Client: How does a binder cover a greasy surface that has histidines in its middle and acidic residues around its edge? That is the problem posed by the EIIA type-1 domain of the Bacillus subtilis glucose-specific PTS component EIICBA.

The target sequence is: DQVFSGKMMGDGFAILPSEGIVVSPVRGKILNVFPTKHAIGLQSDGGREILIHFGIDTVSLKGEGFTSFVSEGDRVEPGQKLLEVDLDAVKPNVPSLMTPIVFTN

The starting 88-residue minibinder is: SALAAFFQKLMIIQILLKDAKKFLKYARESDNKKEKRDYRRQARYLLPIVKALLKRVKEDPNMVNPKAKEIYKNSRKIYKEILEELKQ

Predicted complex (target, then binder):
Amino acid sequence: DQVFSGKMMGDGFAILPSEGIVVSPVRGKILNVFPTKHAIGLQSDGGREILIHFGIDTVSLKGEGFTSFVSEGDRVEPGQKLLEVDLDAVKPNVPSLMTPIVFTN
Amino acid sequence: SALAAFFQKLMIIQILLKDAKKFLKYARESDNKKEKRDYRRQARYLLPIVKALLKRVKEDPNMVNPKAKEIYKNSRKIYKEILEELKQ
């Protein structure tokens, strides 16, 4: 259920290890793609600002293992791919893949 | 639980502050003016988010917990250090 899934997005829904794919939880626009690509800021059409932060201490990888498919200013649809994460490259080098999803406003 | 959610917010604050400090470190280490500016912009992007979270945890009834108070005070200190560096 899409409404049910939308509610789950606010609780830190993470990309599963087998795929390493991060998708947009909302229709909106990209506010920021960090140069290290481990995190993305979005704004929904309703004005809700969201930060998706993949993993813990992943900023330290300086982008290794992360590929972005979007840029700041892009419009996105729910389910649209944002990042692809090479879990084999990332998982051994960080404490955790736990992925906070933060409502920032 | 309400207690678990409270400590999760404190953990998120620490994660974001670590990111911001890392970006400032990268800015200091870079020889490229544009790259330095971009890293500093990322730290600046995170500050309002951290500020809002700090306000929420400060007002939380669970802030009576001594470990939470210690984390909060340290986080405030780091937040201010980042803010000061960004003024330069």

Consultant: It has to bury nonpolar surface while giving the polar groups partners, here using helices 1 and 2. All structures and outcomes are computed predictions, unconfirmed by experiment. Each variant is compared with the baseline, the best design up to that point.

Client: What does I15Y+Q42T+Y45Q do?

Consultant: It is predicted to be neutral, so the baseline stays. On helix 1, Y15 keeps isoleucine's contact with target I56 but loses H53. On helix 2, the hydrogen bond to target N32 passes from position 42 to Q45, which lacks the ring that lay against target F34. New bonds from binder Q8 may offset the losses.

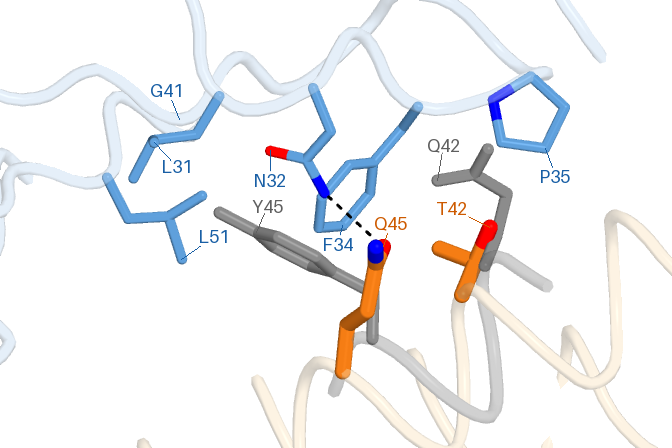
Q42T+Y45Q near target N32, F34 and P35, with old side chains gray, new ones orange and target residues blue. Only one of the repeated predictions is pictured each time, with dashes for its possible hydrogen bonds; the description keeps to bonds found in a majority of the models.

Client: And L16F+Q42W+R56N?

Consultant: This scores level with the baseline and is not kept. Binder L16 touches target L51, whereas F16 also reaches H53 and V102. W42 spreads across target N32 to P35 but gives up glutamine's hydrogen bond, and N56 bonds to the backbone of target M9. The broader coverage brings no net gain.

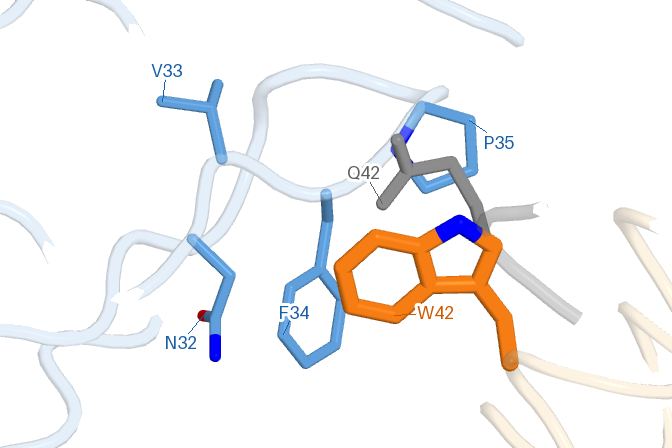
Q42W beside target N32, V33, F34 and P35.

Client: How about Q42K+Y45F+R56S?

Consultant: It is predicted to bind far more weakly. K42 still bonds to target N32, F45 keeps target F34 but leaves N32, and S56 drops arginine's marginal contacts. Placing a charge against the nonpolar target F34 and P35 may be costly, but the contacts do not clearly explain so large a fall.

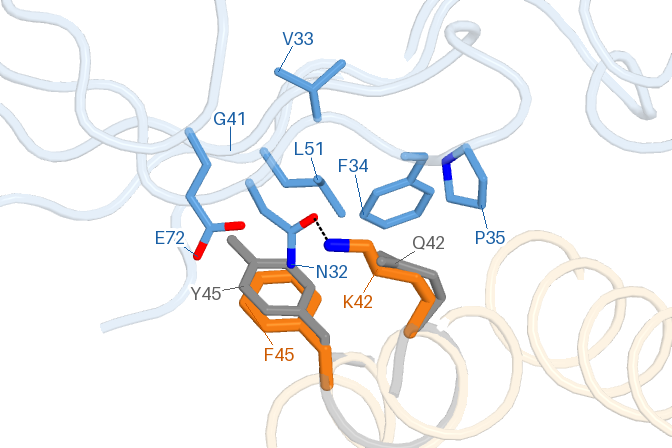
Q42K+Y45F with target N32, F34, P35 and E72.

Client: What happens with Q42A+Y45F+I78T?

Consultant: This variant is predicted to bind more tightly and becomes the baseline. A42 loses the hydrogen bond to target N32 but still rests on F34 and P35. F45 adds target L31 to tyrosine's contacts, while T78, on helix 3, is off the interface. A small nonpolar residue may suit position 42, though no single change can take the credit.

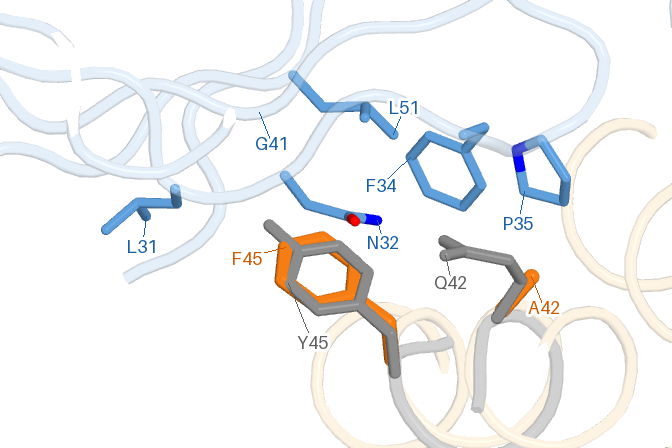
Q42A+Y45F by target L31, N32, F34 and P35.

Client: What of R41T+F45Y+R56L?

Consultant: The changes are predicted to be tolerated, without gain, and are left behind. T41 loses arginine's salt bridge to target E72 and its bond to N32, Y45 lets go of target L31, and position 56 stays peripheral. Perhaps that salt bridge is worth little because water competes for it.

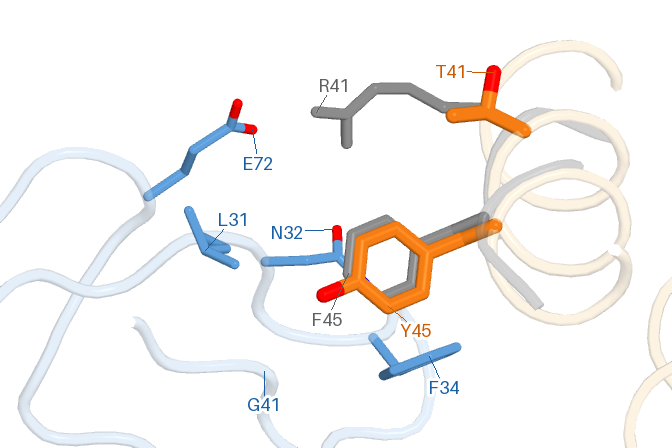
R41T+F45Y near target L31, N32, F34 and E72.

Client: And I12F+K18R+Y39S+L46W?

Consultant: The calculation strongly disfavors it. R18 loses lysine's salt bridge to target D57, and S39 cannot reach target P35 as tyrosine does. F12 meets the same target P100 and V102 as isoleucine, while W46 extends beyond target F34 to L51 and H53. Either crowding by the larger rings or the lost contacts could be responsible.

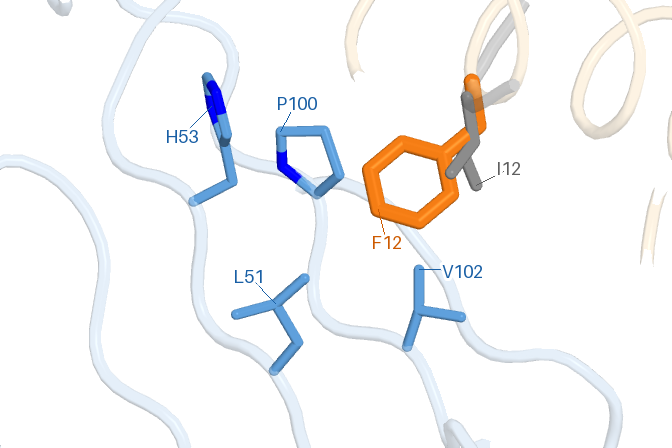
I12F among target L51, H53, P100 and V102.

Client: How does K9F+S30T+R56M+E85D fare?

Consultant: It is predicted to be neutral, and the baseline holds. Position 9 exchanges a salt bridge with target D11 for packing against D1, V3 and F4, apparently an even trade. M56 only grazes the target, and neither T30 in a loop nor D85 on helix 3 engages it.

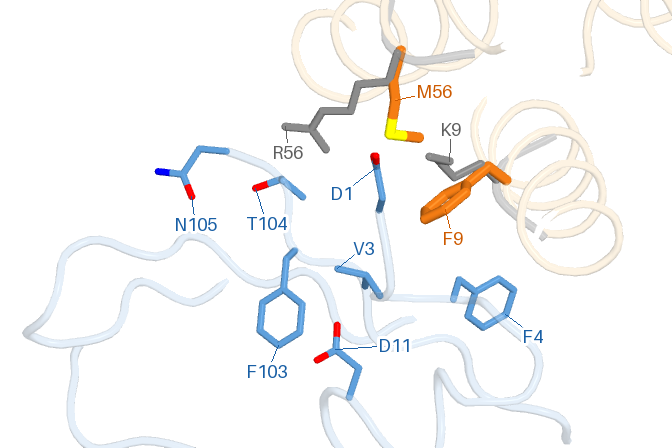
K9F+R56M with target D1, V3, F4 and D11.

Client: What about I12V+I15L+D19R?

Consultant: It scores far below the baseline. The binder cannot be placed reliably, so there are no new contacts to interpret. In the baseline, D19 hydrogen-bonds to target H38 and H53, with I12 and I15 packed nearby. A long, positive arginine plausibly disrupts a site suited to a short carboxylate, though the other changes may contribute.

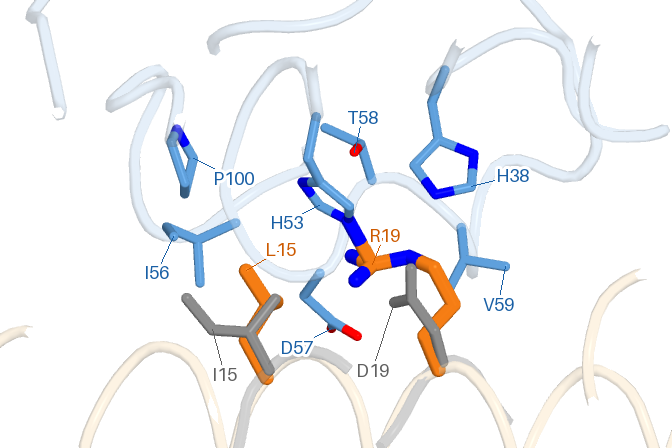
I15L+D19R with target H38, H53, I56 and V59.

Client: And Y26F+R56S+V57A?

Consultant: This scores about the same and is not adopted. Lacking the hydroxyl, F26 loses a bond to the backbone of target V59, yet lies against V59 and K62, suggesting that the ring may be enough. S56 picks up target K7 and M9, and position 57 remains off the interface.

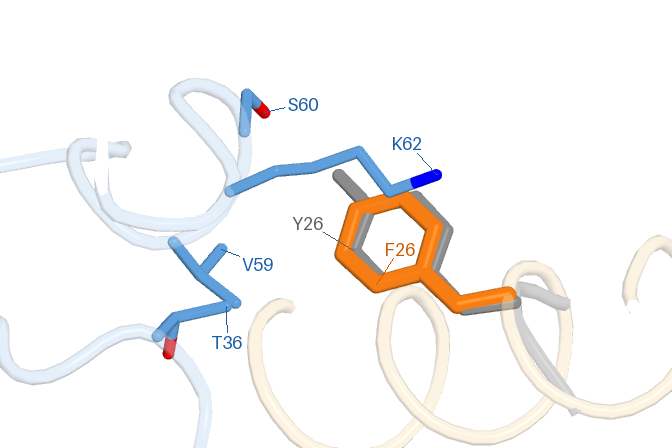
Y26F beside target V59, S60 and K62.

Client: What does F23L+N32D+A42Q+R56S do?

Consultant: It is predicted to be highly deleterious. Binder F23 spans target F34, P35, T36 and V59, whereas leucine keeps only F34 and V59. Q42 regains its bond to target N32, while the binder's own D32, in a loop, and S56 have no stable partners. Losing the broad ring is a likely cause, although undoing A42 may also matter.

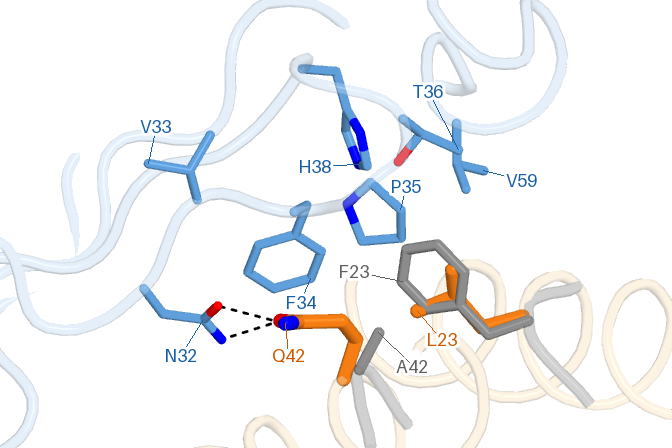
F23L+A42Q near target N32, F34, P35, T36 and V59.

Client: How about Q8F+M11F+L16F+D60N?

Consultant: It scores slightly above the baseline and replaces it. Where Q8 and M11 have no stable contacts, F8 covers target G12 and F13, and F11 meets target I56 and M98. F16 again reaches beyond target L51 to H53 and V102, while N60 sits in a loop off the interface. The rings probably bury more nonpolar surface along helix 1, but their shares cannot be separated.

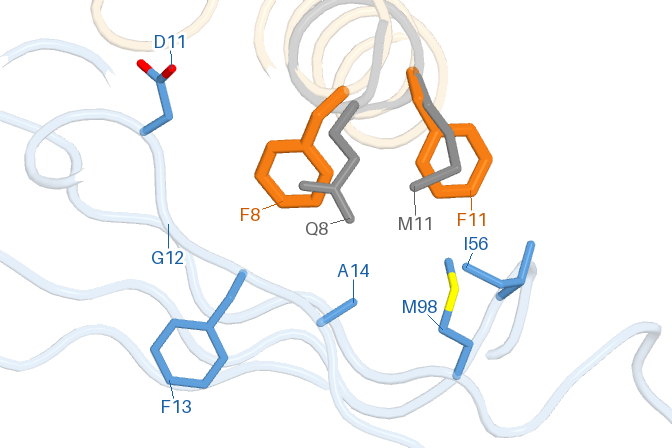
Q8F+M11F with target G12, F13, I56 and M98.

Client: And D19Q+K22L+F23I+I49L?

Consultant: This one is predicted to bind much more weakly. Q19 bonds to target H38 and the V59 backbone, but no longer to H53. L22 loses the bond to target S60, I23 leaves target P35 and T36, and binder F11 loses its packing. L49 adds target L51 and V102, which seemingly cannot make up for removing the carboxylate and the ring.

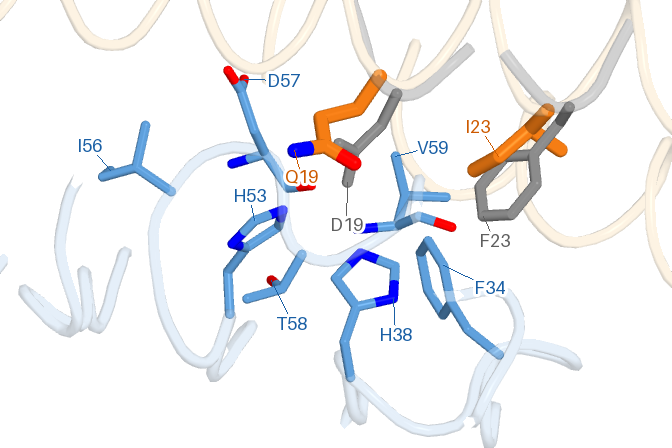
D19Q+F23I by target F34, H38, H53 and V59.

Client: What happens with D38E+N60D+S75L?

Consultant: It is predicted to be neutral, leaving the baseline in place. Either acid at position 38 of helix 2 merely brushes target P35, and positions 60 and 75 have no lasting target contact before or after, which fits the outcome.

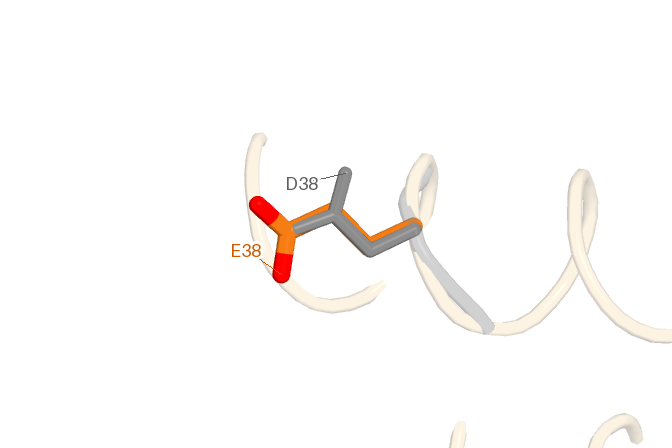
D38E, with no target residue near enough to be drawn.

Client: And K18N+K21Q+F45Y?

Consultant: It is slightly favored by the calculation and is carried forward. N18 replaces lysine's salt bridge to target D57 with a hydrogen bond, and binder K22 takes over the bridge. Q21 stays off the interface, and Y45 meets target N32 and F34 just as phenylalanine does. Giving target D57 both partners may explain the small gain.

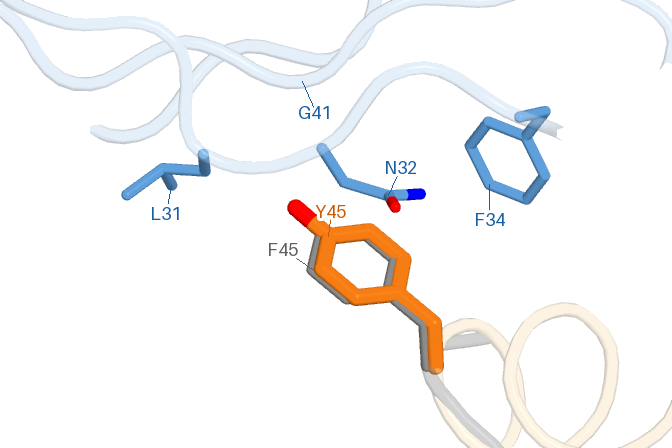
F45Y next to target L31, N32 and F34.

Client: Which design ranks highest overall?

Consultant: That last variant, which scores far above the start. It carries Q8F+M11F+L16F+K18N+K21Q+Q42A+D60N+I78T, with position 45 back at tyrosine.

Its sequence is: SALAAFFFKLFIIQIFLNDAQKFLKYARESDNKKEKRDYRRAARYLLPIVKALLKRVKENPNMVNPKAKEIYKNSRKTYKEILEELKQ

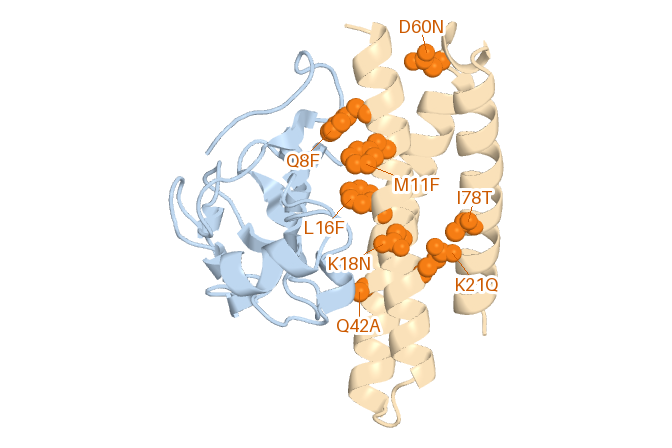
The whole final complex, with the target pale blue, the binder pale orange and side chains that differ from the start as orange spheres.

Client: So what does this target want from a binder?

Consultant: The predictions favor a short acid surrounded by nonpolar side chains on helix 1. Binder D19 pairs with target H38 and H53, and aromatic F23 covers target F34 to T36 and V59. Isoleucines at 12 and 15 and phenylalanines at 8, 11 and 16 extend the packing, while polar N18 and positive K22 attend to target D57. On helix 2, the preferred design sets a small alanine at 42, phenylalanine or tyrosine at 45 and leucine at 46 against target F34. Positions 9, 41 and 56 appear more forgiving.

The predictions argue against replacing D19, swapping F23 for an aliphatic residue, putting lysine at 42, or enlarging 12 and 46 together. Each warning is an inference from variants carrying several changes.